A protein surface that mixes acidic side chains with exposed hydrophobic ones poses a double problem: a binder must cover the nonpolar atoms while compensating any charged group that it strips of water. Here an antibody Fv faces such a surface, largely helical, on a co-chaperone DjlA N-terminal domain-containing protein from Hyphomicrobiales. All structures and outcomes come from computation, not from experiment.

Target: MSLSPQEALIYIMVVTSAADRKMDDSELKRIGSVVRQLPVFNDFSEDSLPLVAADCANMLDNDSDLQSVINDITADLPSHLNDTAYALAVEIAAADLQIRPEESRVLDLLRMKFGLDRLTSSAIEMAARARHRVV

Starting Fv: VH: EVQLVESGGGLVQPGGSLRLSCAASGFKFSYSVMNWVRQAPGKGLEWVGQIKIFKGTITTHYAESVKGRFTISRDDSKNSLYLQMNSLKTEDTAVYYCARVSFAFSQIDYWGQGTTVTVSS VL: DIVMTQTPLSLSVTPGQPASISCKSSQSLLNIFGYSSLNWVLQKPGQSPQRLIYEVSNRDSGVPDRFSGSGSGTDFTLKISRVEAEDVGVYYCMQSVSYPTFGQGTKLEIK

In silico complex, binder last:
Amino acid sequence: MSLSPQEALIYIMVVTSAADRKMDDSELKRIGSVVRQLPVFNDFSEDSLPLVAADCANMLDNDSDLQSVINDITADLPSHLNDTAYALAVEIAAADLQIRPEESRVLDLLRMKFGLDRLTSSAIEMAARARHRVV
Amino acid sequence: EVQLVESGGGLVQPGGSLRLSCAASGFKFSYSVMNWVRQAPGKGLEWVGQIKIFKGTITTHYAESVKGRFTISRDDSKNSLYLQMNSLKTEDTAVYYCARVSFAFSQIDYWGQGTTVTVSS
Amino acid sequence: DIVMTQTPLSLSVTPGQPASISCKSSQSLLNIFGYSSLNWVLQKPGQSPQRLIYEVSNRDSGVPDRFSGSGSGTDFTLKISRVEAEDVGVYYCMQSVSYPTFGQGTKLEIK
Repeated sequence: MSLSPQEALIYIMVVTSAADRKMDDSELKRIGSVVRQLPVFNDFSEDSLPLVAADCANMLDNDSDLQSVINDITADLPSHLNDTAYALAVEIAAADLQIRPEESRVLDLLRMKFGLDRLTSSAIEMAARARHRVV
Repeated sequence: EVQLVESGGGLVQPGGSLRLSCAASGFKFSYSVMNWVRQAPGKGLEWVGQIKIFKGTITTHYAESVKGRFTISRDDSKNSLYLQMNSLKTEDTAVYYCARVSFAFSQIDYWGQGTTVTVSS
Repeated sequence: DIVMTQTPLSLSVTPGQPASISCKSSQSLLNIFGYSSLNWVLQKPGQSPQRLIYEVSNRDSGVPDRFSGSGSGTDFTLKISRVEAEDVGVYYCMQSVSYPTFGQGTKLEIK
């Protein structure tokens, strides 16, 4: 398949959310908040987000190999967005302050595909945890 | 809040036609996957068909018992789902529900209140 | 088509006693993440169906904790630890791996 960089980033957030069993309207709203906030999405129409997310969900429903899915999603992602993609996946996984084994596998596959060293990936994970603290 | 309201049910003779409507609100209808599910008197739930949009293309699927006779359509400007029923048979007598699927894994998360179709001479 | 088979089809329970409903699918309901796409739907008398439990064991909002789901793959169970009068109705299992199919229903009555 061929995805724009913005579609690939959205797919990564959807896959991470699905791994945590959080596939409802509230999760789509949370992904929408990320899309509104980040400059990588400046020319992406938020009105298209539900369609892009639904396309991702259809792909997940029709495939049984998570590594193949991750490889396909990231195949055309520009390398300068690799850490952005990982940060978005971690943002979704860290939202409830518990990372499930299935989410950990998604994060592991992304790190391996992108070649992220442990210091970089740990810094991203720590920043996300700091962002999701409660008072 | 998600709301689904069916209408258009009624009494019709075998061989006749009827069009059901489902008015949707509280969600982004144009990207949603929608189903029709029916329940004959005293019987269980039976899936009728599904409509979705995938990469800008409308795709419909039907249960074998209604294929060729029923057509699902949508009007996104009116947030409405339709079921056109042609060549109706007495075994099509049922309460018809529209149902929304969550955006992944084909889970029905909301059901309408239903509209009754009676097919009899 | 994935065939869903429920047992029993009818259940009469004394209030306060447990109830158990079995659901078997003709093929595995596992998704790409290893979760089973099995849902439980309740239709109370005179009402439309409503979701009770999704993905085997997750209770929908407002569902009391006396309801629990378990199972994996092809074999699933819904349990009610203490049946109450408001629990009467017909319980359906439903798969969501592909186009939905339903079990035959289990009618729960109070004895």

Numbering runs sequentially along each chain. Antibody residues are labelled VH or VL, and unlabelled residues belong to the target. Each mutant is built on and compared with the best design so far, the incumbent.

## Mutant 1: VH K28T

VH Lys28, in CDR-H1, rests against the target's Pro50. Replacing it with threonine is predicted to be helpful, and the mutant becomes the incumbent. Threonine keeps the Pro50 contact while the Fv shifts on the target, so the benefit may lie in the overall seating.

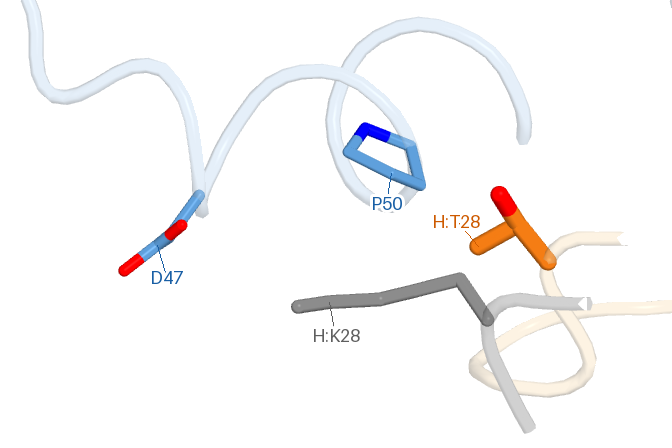
VH K28T near Asp47 and Pro50, with the old side chain gray, the new one orange and target residues blue. Throughout, dashed lines are the polar contacts of just the one model drawn; the text goes by what most predictions agree on, which may be fewer bonds.

## Mutant 2: VH I53L+R100E

VH Ile53, in CDR-H2, makes a backbone hydrogen bond with Asn58, and VH Arg100, in CDR-H3, forms a salt bridge with Asp25. By the model, this mutant is far less likely to bind, and it is dropped. No reliable complex emerges. A carboxylate facing Asp25 would plausibly repel it, although the leucine may share the blame.

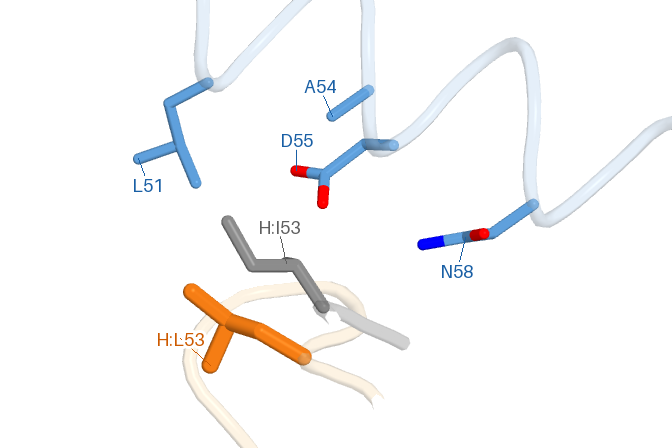
VH I53L with Leu51, Ala54, Asp55 and Asn58.

## Mutant 3: VH S106D + VL I32L+F33Y

VH Ser106, in CDR-H3, grazes Asp61. In CDR-L1, VL Ile32 lies along Asp63 to Leu66, and VL Phe33 covers a hydrophobic patch of Val15, Ala18, Ala19, Leu60 and Leu66. The combination is predicted to be very harmful, so the incumbent stays. The Fv cannot be placed with confidence. An acid beside Asp61 and a hydroxyl on the patch are both suspects, but neither is isolated here.

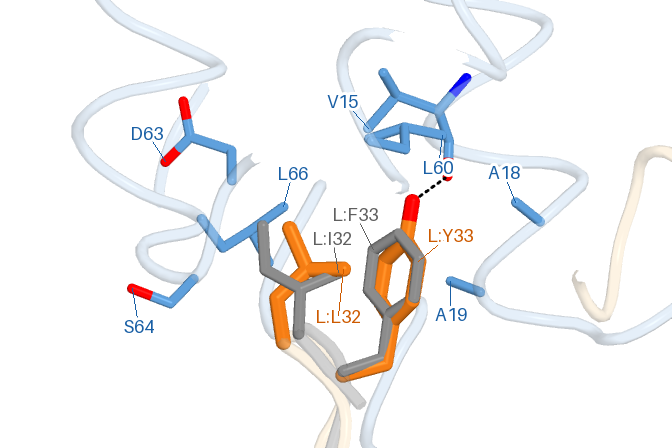
VL I32L+F33Y among Val15, Ala18, Ala19, Leu60, Asp63, Ser64 and Leu66.

## Mutant 4: VH S30G + VL I32V

VH Ser30, in CDR-H1, has no consistent partner, whereas VL Ile32 meets the loop leading into Leu66. Shortening both makes binding much less likely in the model, and neither substitution is kept. There is no dependable structure to inspect. Valine may leave a gap against the loop, or glycine may loosen CDR-H1.

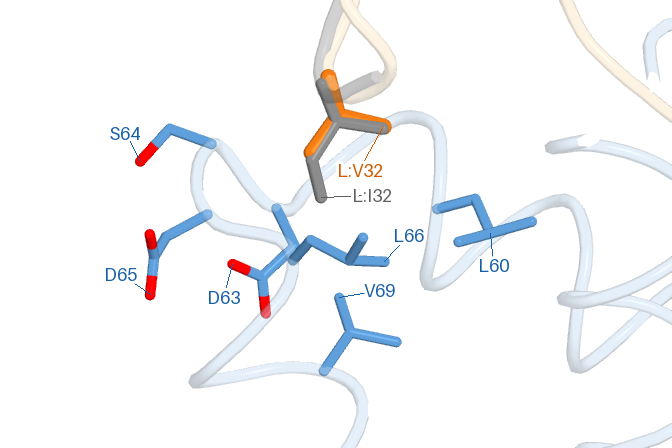
VL I32V beside Leu60, Asp63 to Leu66, and Val69.

## Mutant 5: VH R100V

This substitution changes only VH Arg100, the partner of Asp25. It is predicted to be severely harmful, and arginine stays. Valine makes no lasting contact with the target. Together with mutant 2, this suggests that the position needs the reach and positive charge to pair with Asp25.

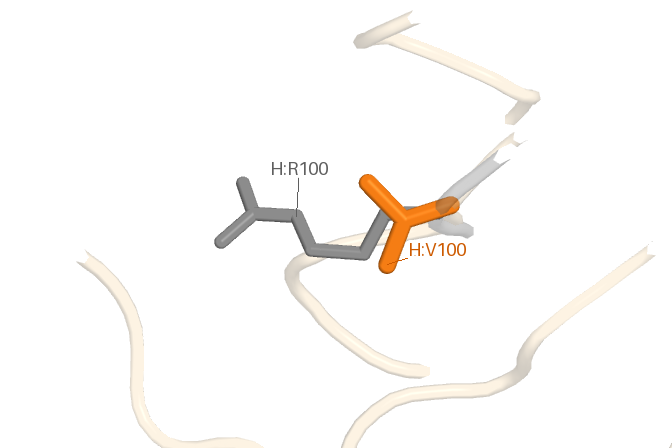
VH R100V, with the old binder laid onto the new pose and no target residue near enough to draw.

## Mutant 6: VH F54L+A104K

VH Phe54, in CDR-H2, leans on Asn58, and VH Ala104, in CDR-H3, sits against Met23. The model finds the pair far less likely to bind, leaving the incumbent in place. The mutant's orientation is uncertain. Lysine may be too large and polar for the alanine's space, though loss of the aromatic ring could also matter.

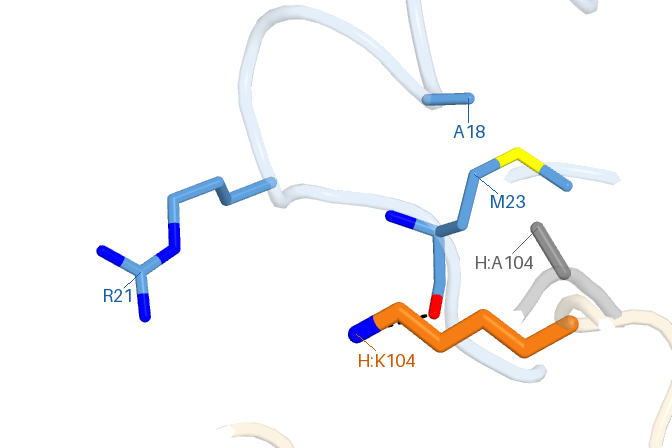
VH A104K with Ala18, Arg21 and Met23.

## Mutant 7: VH S32R+S102T

VH Ser32, in CDR-H1, makes no regular contact, and VH Ser102, in CDR-H3, only brushes Met23. Together the substitutions are predicted to be helpful, and both are carried forward.

VH Arg32 joins VH Arg100 in pairing with Asp25, while VH Thr102, a methyl group larger than serine, packs against Met23. Nearby, VH Phe103 exchanges Ala53 for Val14 and Asp24, among other gains and losses. Better charge pairing and closer packing are both reasonable explanations, and their shares cannot be separated.

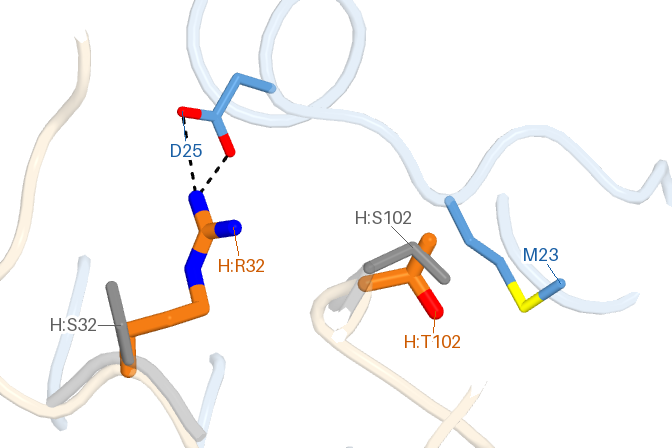
VH S32R+S102T with Met23 and Asp25.

## Mutant 8: VH F54Y

VH Phe54 now lies against Asp55 and Asn58. Adding a hydroxyl is predicted to be harmless but brings no clear gain, so the incumbent holds. Tyrosine touches the same residues, suggesting that the shared ring supplies the contact.

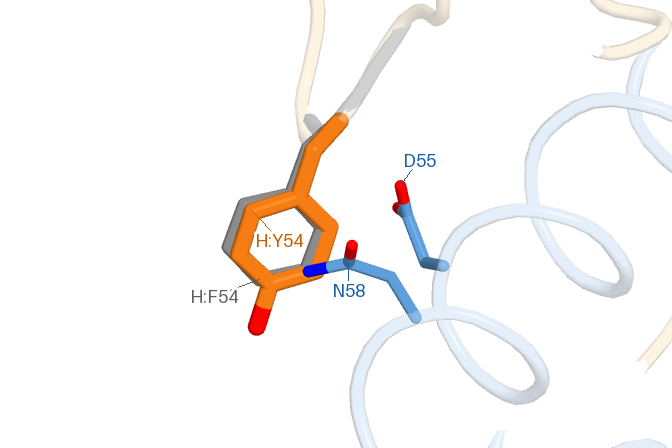
VH F54Y beside Asp55 and Asn58.

## Mutant 9: VH S106Y

VH Ser106 just reaches Asp61. With tyrosine there, the Fv is about as likely to bind, by the model, and the substitution is not adopted. The ring rests on Asp61, and VH Ile53 picks up Leu51. Extra contact with a charged surface residue apparently earns little.

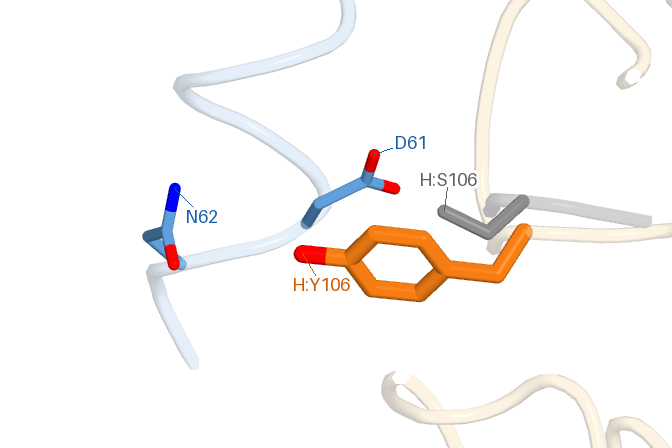
VH S106Y near Asp61 and Asn62.

## Mutant 10: VH Y31F+K52D + VL F33L

VH Tyr31 (CDR-H1) covers Pro50 and Leu51, VH Lys52 (CDR-H2) hydrogen-bonds to Asn58, and VL Phe33 spans the hydrophobic patch out to Val106. This set is predicted to be strongly harmful and is discarded. Both new VH residues preserve their contacts, but VL Leu33 loses Val15, Leu60 and Val106. Poorer coverage of the patch is a likely cause, although the charge reversal near an acidic surface may contribute.

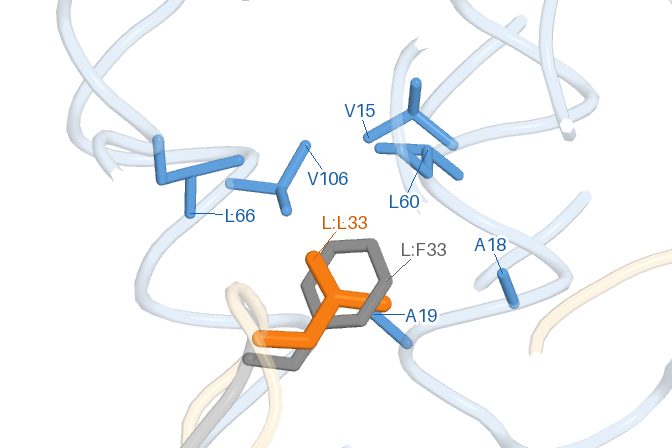
VL F33L with Val15, Ala18, Ala19, Leu60, Leu66 and Val106.

## Mutant 11: VH S30R+F54Y+S106Q

VH Ser30 and VH Ser106 lightly touch Pro50 and Asp61, respectively, and VH Phe54 contacts Asp55 and Asn58. The mutant is more likely to bind, by the model, and takes over as incumbent.

VH Arg30 and VH Gln106 remain peripheral, VH Tyr54 keeps only Asn58, and VH Ile53 regains its backbone hydrogen bond with Asn58. These contacts do not clearly explain the gain. Since VH F54Y alone is neutral, the other substitutions or the combination presumably matter, perhaps through added positive charge.

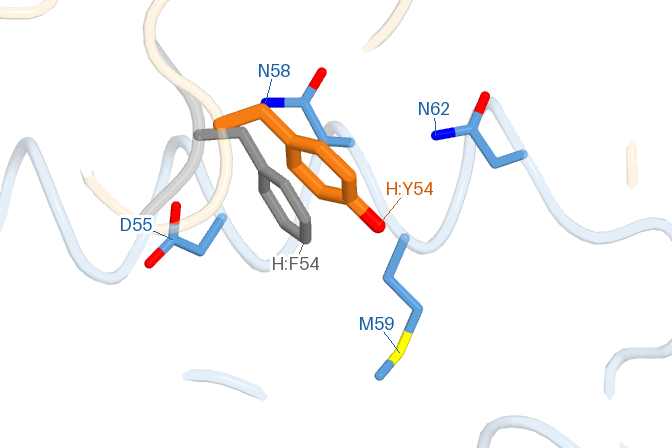
VH F54Y with Asp55, Asn58, Met59 and Asn62.

## Mutant 12: VL F33Y

VL Phe33 contacts the hydrophobic patch and Glu102. Tyrosine is predicted to be harmful here, so phenylalanine remains. The new residue hydrogen-bonds to the Val15 backbone but loses Leu60, and the bond between VH Ile53 and Asn58 also disappears. The new hydrogen bond probably fails to repay the cost of desolvating the hydroxyl and disturbing the packing. The same chemical change is tolerated at VH position 54, where the partners are polar.

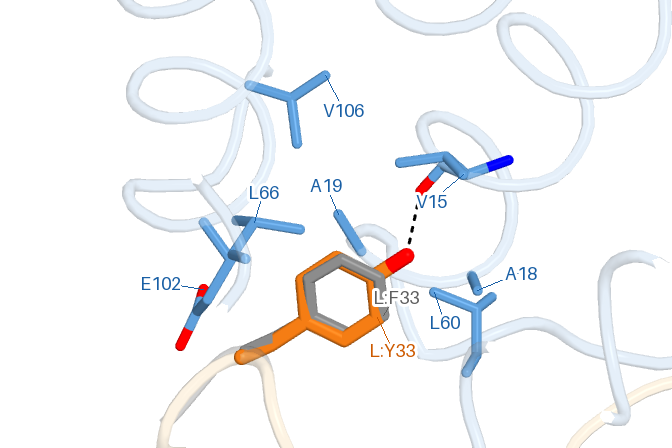
VL F33Y with Val15, Ala18, Ala19, Leu60, Leu66 and Glu102.

## Mutant 13: VH R32Y+Y54R + VL F33Y

VH Arg32 pairs with Asp25, VH Tyr54 rests on Asn58, and VL Phe33 occupies the patch. Binding becomes far less likely, by the model, and the incumbent is retained.

VH Tyr32 hydrogen-bonds to Asp25, but no salt bridge to that residue survives, even from VH Arg100. Met23 loses its contact with VH Thr102 and its backbone hydrogen bond with VH Phe103, while VH Arg54 still touches Asn58. The drop exceeds that of VL F33Y alone, plausibly because the grip around Met23 and Asp25 weakens too.

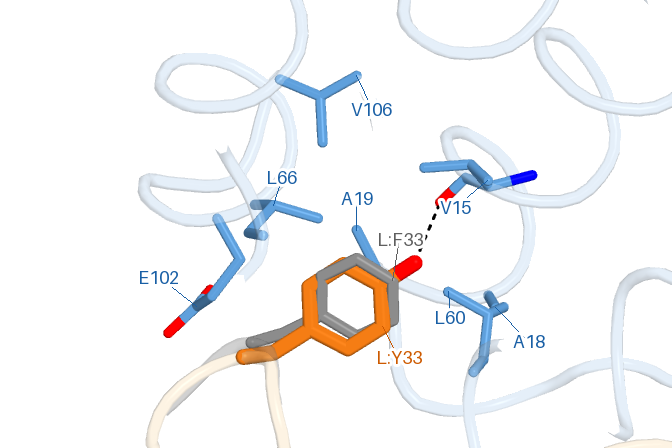
VL F33Y in this combination, among Val15, Ala18, Ala19, Leu60, Leu66 and Glu102.

## Mutant 14: VH I53H

VH Ile53 engages Asn58 through a backbone hydrogen bond. Histidine is predicted to be harmless, though it does not displace the incumbent. It only skims Leu51, Ala54 and Asn58. Elsewhere, Asp24 gains a salt bridge with VL Arg51 but also comes near the like charge of VH Asp109, so gains and losses may cancel.

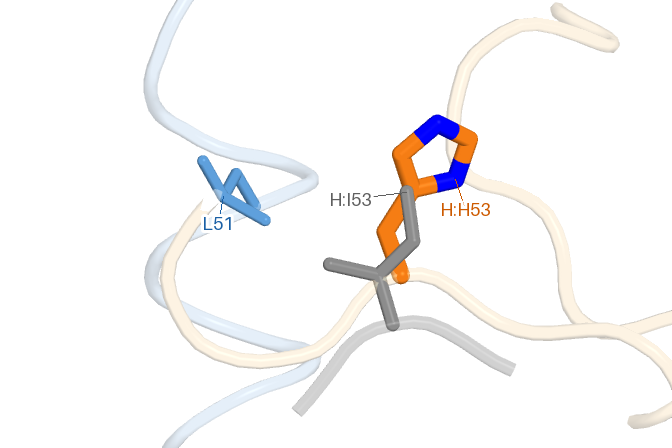
VH I53H next to Leu51.

## Mutant 15: VH Q106Y + VL F33M+E55Y

VH Gln106 grazes Asp61, VL Phe33 covers the patch, and VL Glu55, in CDR-L2, lies against Arg21 and Met23. The model makes this mutant less likely to bind, and it is set aside. Each tyrosine contacts its predecessor's partners, and methionine keeps the patch but not Glu102. VL Asn58 gains a hydrogen bond to the target's Arg100, while VH Ile53 loses its own to the target's Asn58. A flexible methionine may fill the patch less well than a rigid ring, but it is not tested alone.

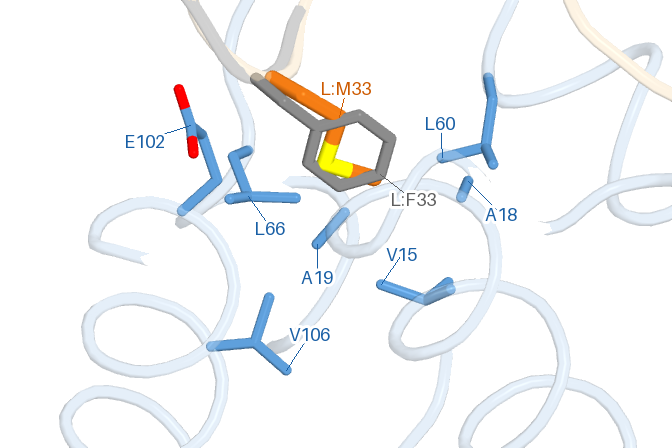
VL F33M with Val15, Ala18, Ala19, Leu60, Leu66 and Glu102.

## The resulting design

Mutant 11 is the best overall and, by the model, far more likely to bind than the starting Fv. It carries VH K28T+S30R+S32R+F54Y+S102T+S106Q with VL unchanged, and its interface is predicted with confidence.

Final Fv: VH: EVQLVESGGGLVQPGGSLRLSCAASGFTFRYRVMNWVRQAPGKGLEWVGQIKIYKGTITTHYAESVKGRFTISRDDSKNSLYLQMNSLKTEDTAVYYCARVTFAFQQIDYWGQGTTVTVSS VL: DIVMTQTPLSLSVTPGQPASISCKSSQSLLNIFGYSSLNWVLQKPGQSPQRLIYEVSNRDSGVPDRFSGSGSGTDFTLKISRVEAEDVGVYYCMQSVSYPTFGQGTKLEIK

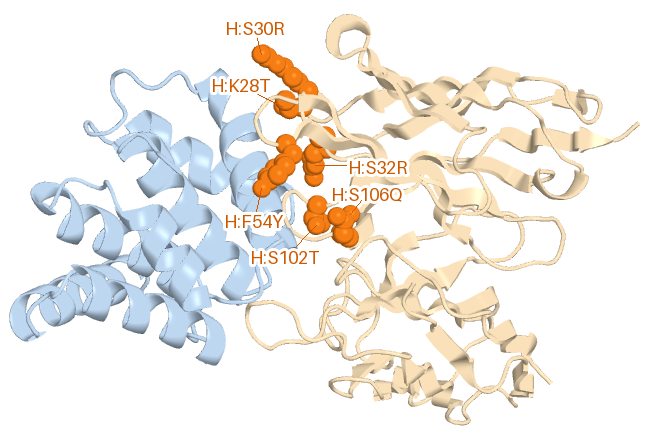
The final complex, with the target pale blue, the Fv pale orange and side chains that differ from the start as orange spheres.

The predictions favor positive charge facing Asp25, most clearly arginine at VH position 100 and probably at VH position 32 as well. Around Met23, they favor compact VH Thr102 and VH Ala104 alongside aromatic VH Phe103 and VH Phe105. The hydrophobic patch is best served by VL Phe33, with VL Ile32 on the neighboring loop, although that isoleucine is varied only in combinations. VH Tyr31 and CDR-H2 complete the interface from Pro50 to Asn58.

There is some latitude at VH positions 53, 54 and 106. The changes to avoid are removing VH Arg100 and adding a hydroxyl to VL Phe33. Less direct evidence also argues against giving up that ring, enlarging VH Ala104, or bringing new acidic side chains to this already acidic surface.